# Reviewing a nanobody against a cupin protein

The surface this nanobody covers on its target, a cupin domain-containing protein from Alphaproteobacteria, is formed by strands near the N-terminus and a loop near the C-terminus. It offers a mix of exposed backbone, charged groups and nonpolar side chains.

Target sequence: MVTFSKVEDLPSHKVPNGLMHRLIGDKLTVMWGHRGKGSQTPKHSHPHEQIAWLVSGKLDCRIGDGPVQSLEAGTTFLIPGGVEHEFWYREDCEIVEIFSPPRHDLFPGGKHAQGL

Starting nanobody: QVQLQESGGGLVMTGGSLRLSCAVSGRTLSIAVVAWFRQAPGKEREFVSGMLWSEGNSYSADSVKDRFTISRDKTKNTVYLQMNSLKPEDTAVYYCAAIKTYDVDKPPKPEEFDYWGQGTQVTVSS

In silico complex, binder last:
């Protein structure tokens, strides 16, 4: 079904010092939201391929066994499925994250995939 | 903004089945979780079964997970609870509830939900 929504009106879940909104289709999940300065997305992995777009702010990331990279607004990056990654939010960030296949693992109650 | 209306309750014999419906209207695209709760006389409202509205995955309380199934039809904006092998202890008012924003680390409890239906009575007789 074709639908139109502003990102802030989409269903959402809380993250440390922030909020992520989600749009899910048959092939993709898109998340948009904010992560607070000084927070972290802890090291984790998931089978989903992930593309991220840092719209604003500054973060450091480690993908796989690679070096920590300092990323600025406008940067996009790809994380292959199954590859561990972690982020450190050095400023308040606005981020878009795209997953394939869709994320079906975010149900409330502590039985959820890592990498919110 | 979001309105919920349950239907399908009634009287049923032990071992029987019922299918509850929850019609969802208003700004349905903003809903993150839809869940069924129930409240027996003199008891607190308890979680029965819930689902991520857009994603479709679901979870049921241990006491009913082998007997109750939640599903939805997004084209009809309706959530269903199929209740099989009903027991007298399933007698309760069943409520449909929804929330737009949730904390993934918190279990689905009544105080976390913003929108509620009026409830539908299910009575299971011996």
């Amino acid at each position: 079904m074709v639908t139109f929504s502003k990102v802030e009106d989409l269903p959402s879940h809380k993250v440390p010092n922030g909020l992520m909104h989600r749009l899910i289709g048959d092939k993709l999940t898109v998340m948009w939201g904010h992560r607070g300065k000084g927070s972290q997305t802890p090291k984790h992995s998931h089978p989903h391929e992930q593309i991220a777009w840092l719209v604003s702010g500054k973060l450091d990331c480690r993908i796989g066994d690679g070096p920590v990279q300092s990323l600025e607004a406008g940067t996009t990056f790809l994380i292959p499925g199954g590859v561990e990654h972690e982020f450190w939010y050095r400023e308040d960030c606005e981020i878009v994250e795209i997953f394939s296949p869709p994320r079906h693992d975010l149900f409330p109650g502590g039985k959820h995939a890592q990498g919110l | 903004q979001v309105q919920l209306q349950e239907s399908g309750g009634g009287l049923v014999m032990t071992g029987g089945s019922l299918r509850l419906s929850c019609a969802v209207s208003g700004r349905t695209l903003s809903i993150a979780v839809v869940a069924w709760f129930r409240q027996a006389p003199g008891k607190e409202r308890e979680f029965v079964s819930g689902m991520l509205w857009s994603e479709g995955n679901s979870y049921s309380a241990d006491s009913v997970k082998d007997r109750f199934t939640i599903s939805r039809d997004k084209t009809k904006n309706t959530v269903y609870l199929q209740m099989n092998s009903l027991k007298p202890e399933d007698t309760a008012v069943y409520y449909c509830a929804a929330i737009k924003t949730y904390d993934v680390d918190k279990p689905p409890k009544p105080e976390e939900f913003d929108y509620w239906g009026q409830g539908t009575q299910v009575t299971v007789s011996s």

All structures and outcomes here are computed, and none has been checked by experiment. Residues are numbered sequentially along each chain, without an antibody numbering scheme.

At the start, the binder's CDR3 pairs its backbone with target S12 and K14, and its Y102 reaches across to target R22 and L106. In CDR2, E55 forms a salt bridge with target R22, while L52 and Y59 rest against target F107. Each design is compared with the baseline, the best design up to that point.

## 1. N57G and P110A

Swapping N57G in CDR2 and P110A in CDR3 gives a better predicted binder. Binder N57 lay against target H104 and hydrogen-bonded to its backbone, whereas glycine only grazes it. Position 110 has no stable target contact either way, and CDR3 loses a backbone bond to target G109. The contacts do not explain the gain, and neither swap can be credited alone. Both enter the baseline.

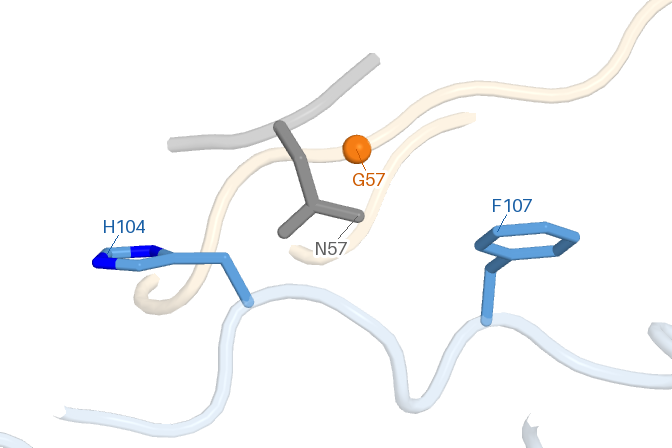
N57G beside target H104 and F107, with the old side chain gray, the new one orange and target residues blue. Throughout, dashed lines are the polar contacts of just the one model drawn; only those that persist from model to model count as bonds in the text.

## 2. L52E and K100R

With L52E in CDR2 and K100R in CDR3, the design scores level with the baseline. Binder position 52 trades packing on target L106 and F107 for a salt bridge to target R22, while binder E55 loses its own bridge to that arginine. The charge pair seems simply to change hands. R100 keeps the lysine's backbone bond to target S12. Neither swap is kept.

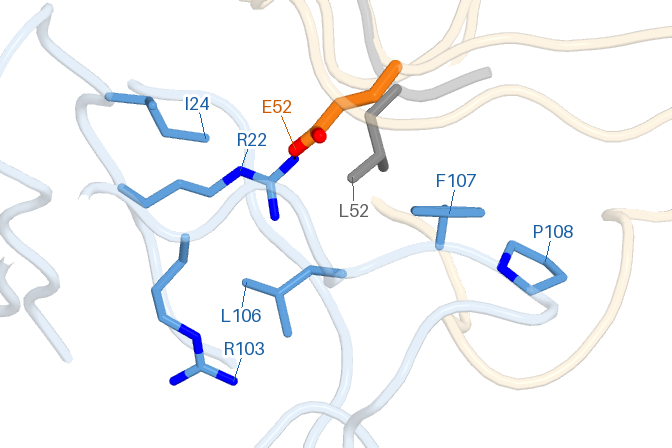
L52E with target R22, L106 and F107.

## 3. I31G

The CDR1 swap I31G scores far below the baseline. The isoleucine only brushed target P11, and the glycine gains a backbone hydrogen bond to target R22. However, binder E55 loses its bonds to target R22 and H104, and binder V104 its backbone pairing with target K14. The isoleucine may help shape CDR1 so that the neighboring loops seat properly.

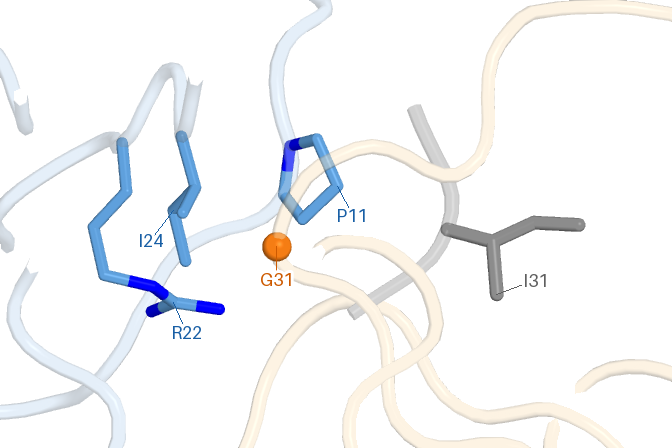
I31G near target P11, R22 and I24, with the old binder overlaid on the new pose.

## 4. G57R and K106L

Combining G57R in CDR2 with K106L in CDR3 makes a much poorer predicted binder. The arginine bonds to the backbone of target H104 and leans on target F107, while position 106 stays peripheral. Meanwhile, binder L52 leaves target L106, and binder E55 and V104 lose backbone bonds to target H104 and K14. These losses plausibly outweigh the gains, though either swap could cause them.

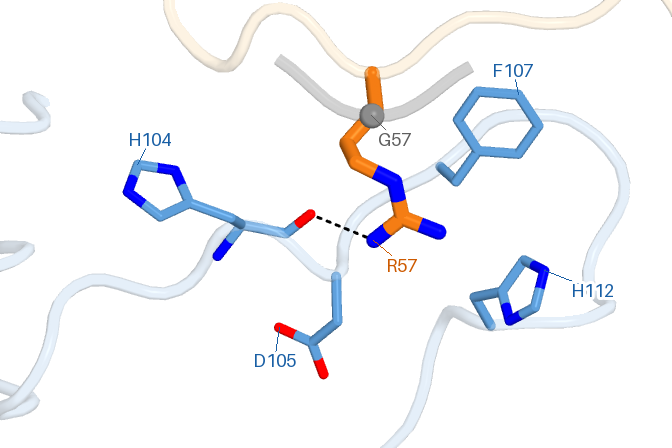
G57R with target H104 and F107.

## 5. Y102R

Y102R, in CDR3, scores far below the baseline. The tyrosine paired its backbone with target S12 and K14, packed against target H13, R22 and P108, and hydrogen-bonded to R22 and the backbone of target L106. The variant has no reliable modelled placement. Arginine probably fits this niche badly and would put a positive charge beside target R22.

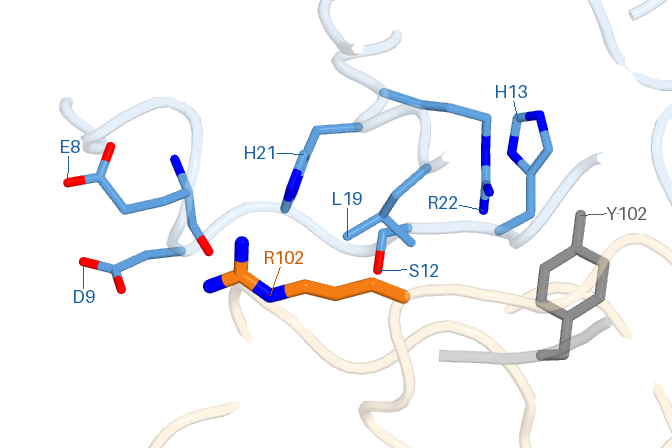
Y102R near target S12, H13 and R22, with the variant overlaid on the earlier design's pose.

## 6. R27K and Y102G

R27K in CDR1 together with Y102G in CDR3 yields a far poorer predicted binder. Binder R27 formed a salt bridge with target D9, which lysine could in principle retain, but glycine removes the tyrosine's ring and hydroxyl entirely. No dependable pose emerges. Losing the tyrosine is the likelier cause, although the swaps are not separated.

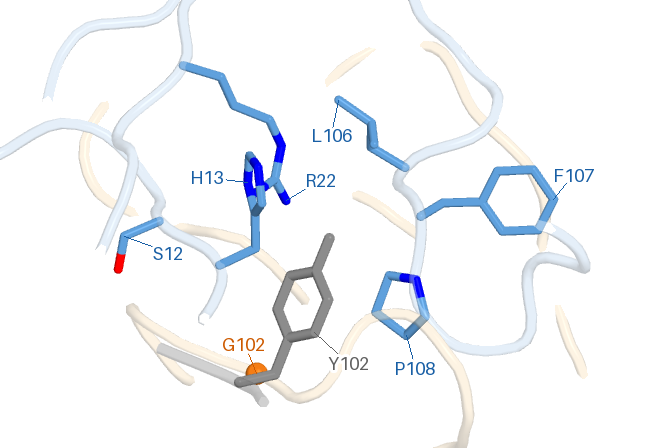
Y102G with target H13, R22, L106 and P108.

## 7. G57N and T101F

The design carrying G57N in CDR2 and T101F in CDR3 scores far below the baseline, and its pose is uncertain. Binder T101 hydrogen-bonded to target S12 and packed on S12 and K14. Phenylalanine lacks that hydroxyl and may crowd the paired backbones. Since the starting nanobody docks with N57, suspicion falls mainly on T101F.

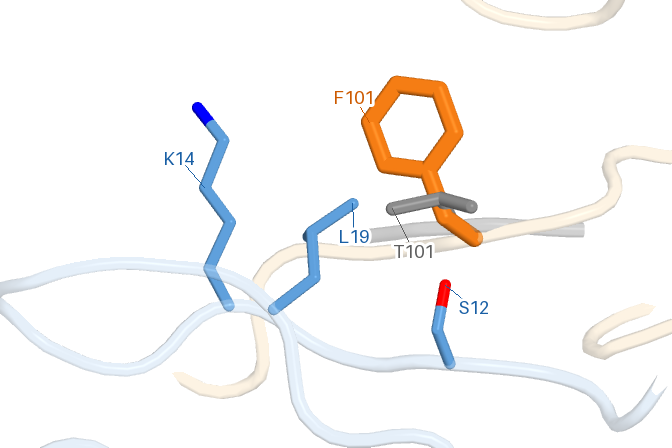
T101F with target S12, K14 and L19.

## 8. L52N

On its own, L52N in CDR2 is a much poorer predicted binder, with no trustworthy pose. The leucine covered target L106 and F107, a nonpolar patch ill suited to a polar amide. Glutamate was tolerated here alongside K100R, perhaps because it could form a salt bridge with target R22, which neutral asparagine cannot.

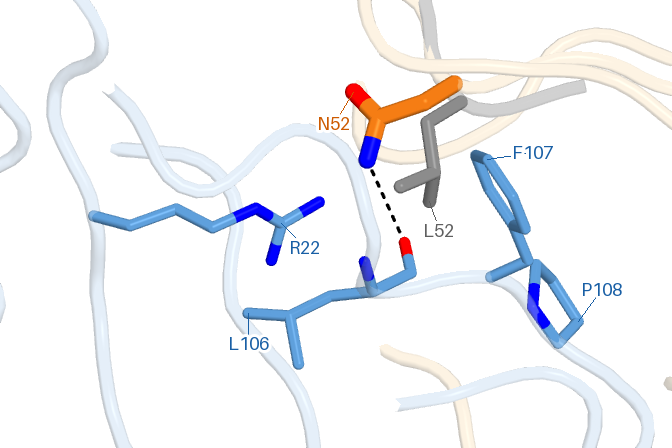
L52N with target R22, L106 and F107.

## 9. I31Q and D105N

Pairing I31Q in CDR1 with D105N in CDR3 scores far below the baseline and leaves the placement unresolved. Binder I31 only skimmed target P11, and binder D105 hardly met target P16 and G109, so direct contacts explain little. A structural role for I31 would fit both this result and I31G, but D105N may contribute.

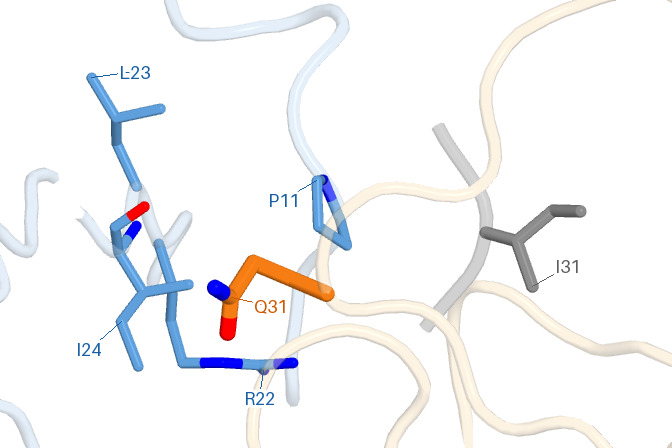
I31Q near target P11, R22 and I24, with the variant overlaid on the earlier design's pose.

## 10. Y102W

Y102W in CDR3 produces a far poorer predicted binder. Tryptophan preserves the backbone pairing with target S12 and K14 and still meets target P108. It loses the packing on target H13 and R22 and the hydrogen bonds to R22 and L106. An aromatic ring alone is apparently not enough: tyrosine's size and hydroxyl seem to matter.

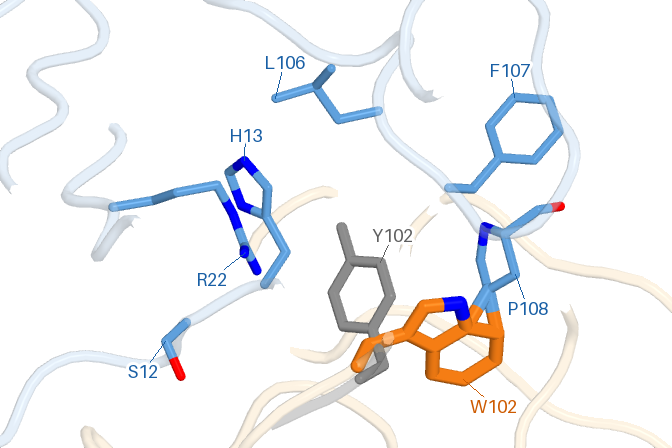
Y102W with target H13, R22, L106 and P108.

## 11. K106H

The CDR3 swap K106H scores about the same as the baseline. Both side chains sit at the rim, scarcely reaching target P108 and G109, which may explain the tolerance. Elsewhere, binder T101 gains packing on target H13 while binder V104 loses its backbone bond to target K14, so losing that bond need not be costly by itself. The baseline keeps lysine.

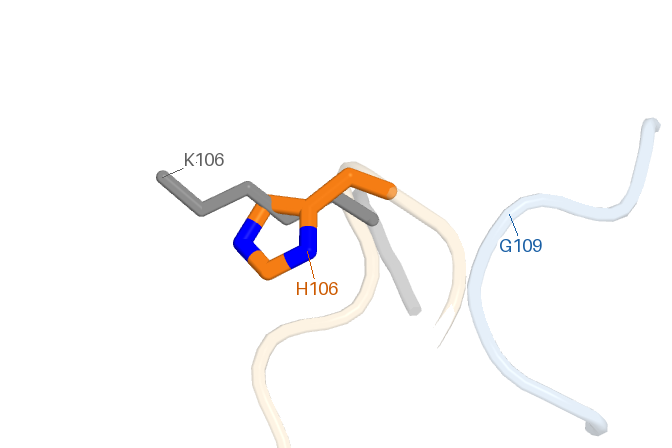
K106H beside target G109.

## 12. A32Y

With A32Y in CDR1, the design scores far below the baseline and has no convincing pose. The alanine lay close to target P11, S12 and R22 while making little contact. That gap is probably too narrow for an aromatic ring.

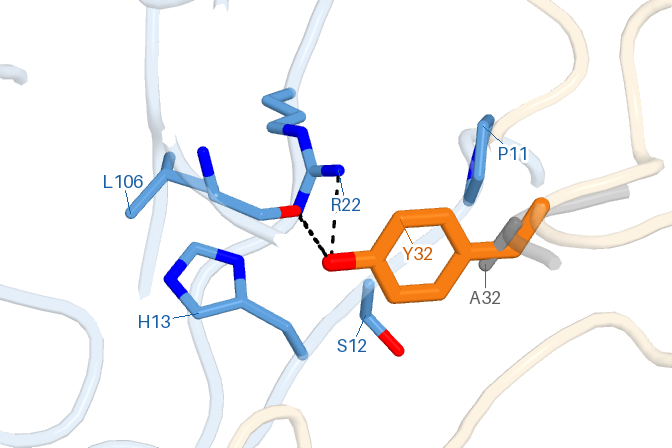
A32Y with target P11, S12 and R22.

## 13. A32K

A32K, at the same CDR1 position, is a much poorer predicted binder and cannot be placed reliably. Lysine is flexible but long, and it would bring positive charge near target R22. Taken with A32Y, this suggests that the position needs a small side chain.

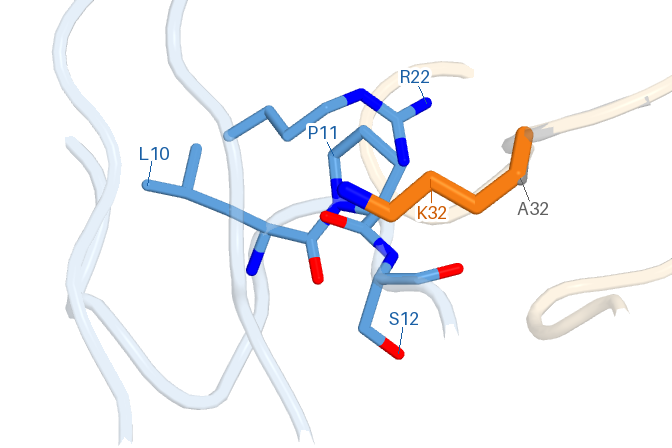
A32K near target P11, S12 and R22, with the variant overlaid on the earlier design's pose.

## 14. S30W and G57S

S30W in CDR1 plus G57S in CDR2 scores far below the baseline, with no secure docking. Binder S30 sat at the fringe of target D9 and P11, and binder G57 just reached target H104. Tryptophan's bulk could disturb CDR1, or the CDR2 turn could prefer glycine. The design does not distinguish these possibilities.

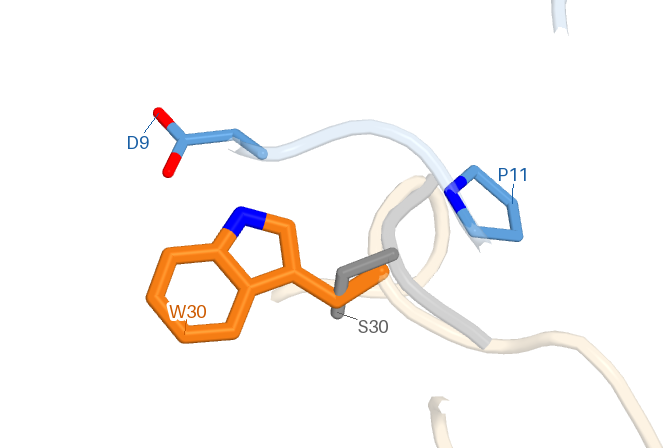
S30W with target D9 and P11.

## 15. S54L

The CDR2 swap S54L is a better predicted binder. The serine made only glancing contact with target I24, whereas leucine packs against target P11, whose nonpolar ring is a natural partner. Binder V33 also regains packing on target P108, and binder K106 its backbone bond to target G109. The improvement comes despite losing the salt bridge from binder R27 to target D9, probably through snugger packing. S54L joins the baseline.

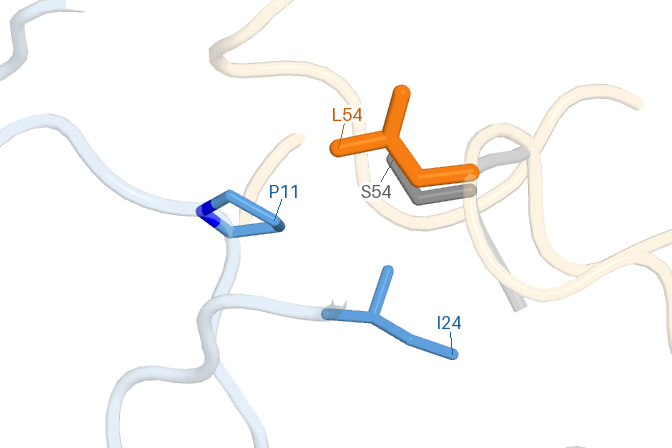
S54L with target P11 and I24.

## 16. Y59T and T101I

Y59T in CDR2 with T101I in CDR3 scores below the new baseline. Binder T59 still touches target F107, though it is smaller than the tyrosine. Binder I101 keeps the packing on target K14 but loses both packing and the hydrogen bond at target S12. The missing hydroxyl at 101 is a plausible cause, but Y59T may share the cost.

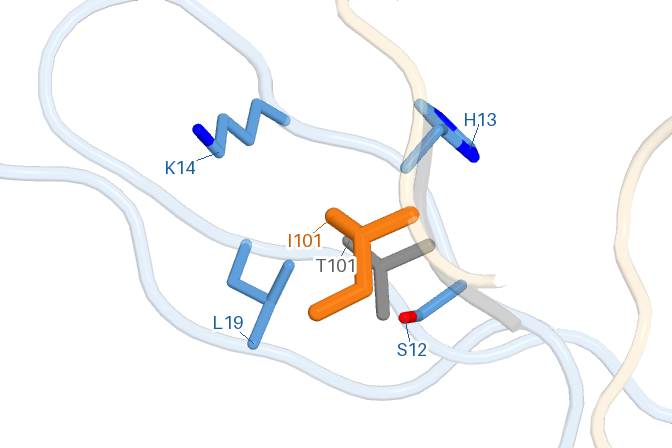
T101I with target S12 and K14.

## 17. Y102W with L54 present

Repeating Y102W in CDR3 on the current baseline gives a far poorer predicted binder. The backbone pairing holds, and the larger ring packs on target H13, F107, P108 and L116. Yet the hydrogen bonds to target R22 and L106 vanish, and binder A32 and V33 lose their packing on target P11 and P108. The new nonpolar contacts apparently cannot replace tyrosine's polar fit.

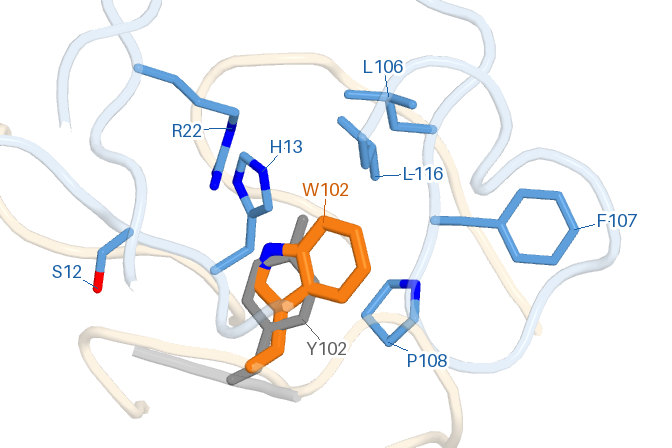
Y102W with target H13, R22, F107, P108 and L116.

## The resulting design

The best overall is design 15, carrying S54L, N57G and P110A. It is a far better predicted binder than the starting nanobody, and its interface is modelled with confidence.

Final nanobody: QVQLQESGGGLVMTGGSLRLSCAVSGRTLSIAVVAWFRQAPGKEREFVSGMLWLEGGSYSADSVKDRFTISRDKTKNTVYLQMNSLKPEDTAVYYCAAIKTYDVDKPPKAEEFDYWGQGTQVTVSS

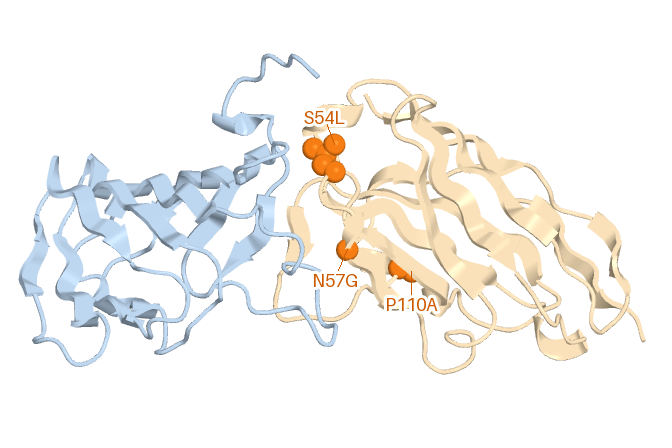
The whole final complex, with the target pale blue, the binder pale orange and side chains that differ from the start as orange spheres.

## What this target wants

The predictions favor a CDR3 whose residues 100, 102 and 104 pair their backbone with target S12 and K14. Tyrosine at binder 102 appears central, packing between target H13, R22 and P108 while hydrogen-bonding to R22 and L106. Arginine, tryptophan and glycine (the last in a double swap) all fare badly there. Threonine is favored at binder 101, beside target S12, though the evidence comes from paired swaps.

From CDR2, the predictions favor an acidic partner for target R22, supplied by E55, and nonpolar cover on either side: L54 on target P11, and L52 and Y59 on the target's L106 and F107 patch. G57 and A110 are favored as a pair, while binder 106 tolerates histidine as well as lysine.

The predictions argue against large side chains at binder 32, asparagine at 52 and replacing I31, despite its slight contact. New contacts look unhelpful when they come at the expense of the hydrogen bonds made by binder Y102.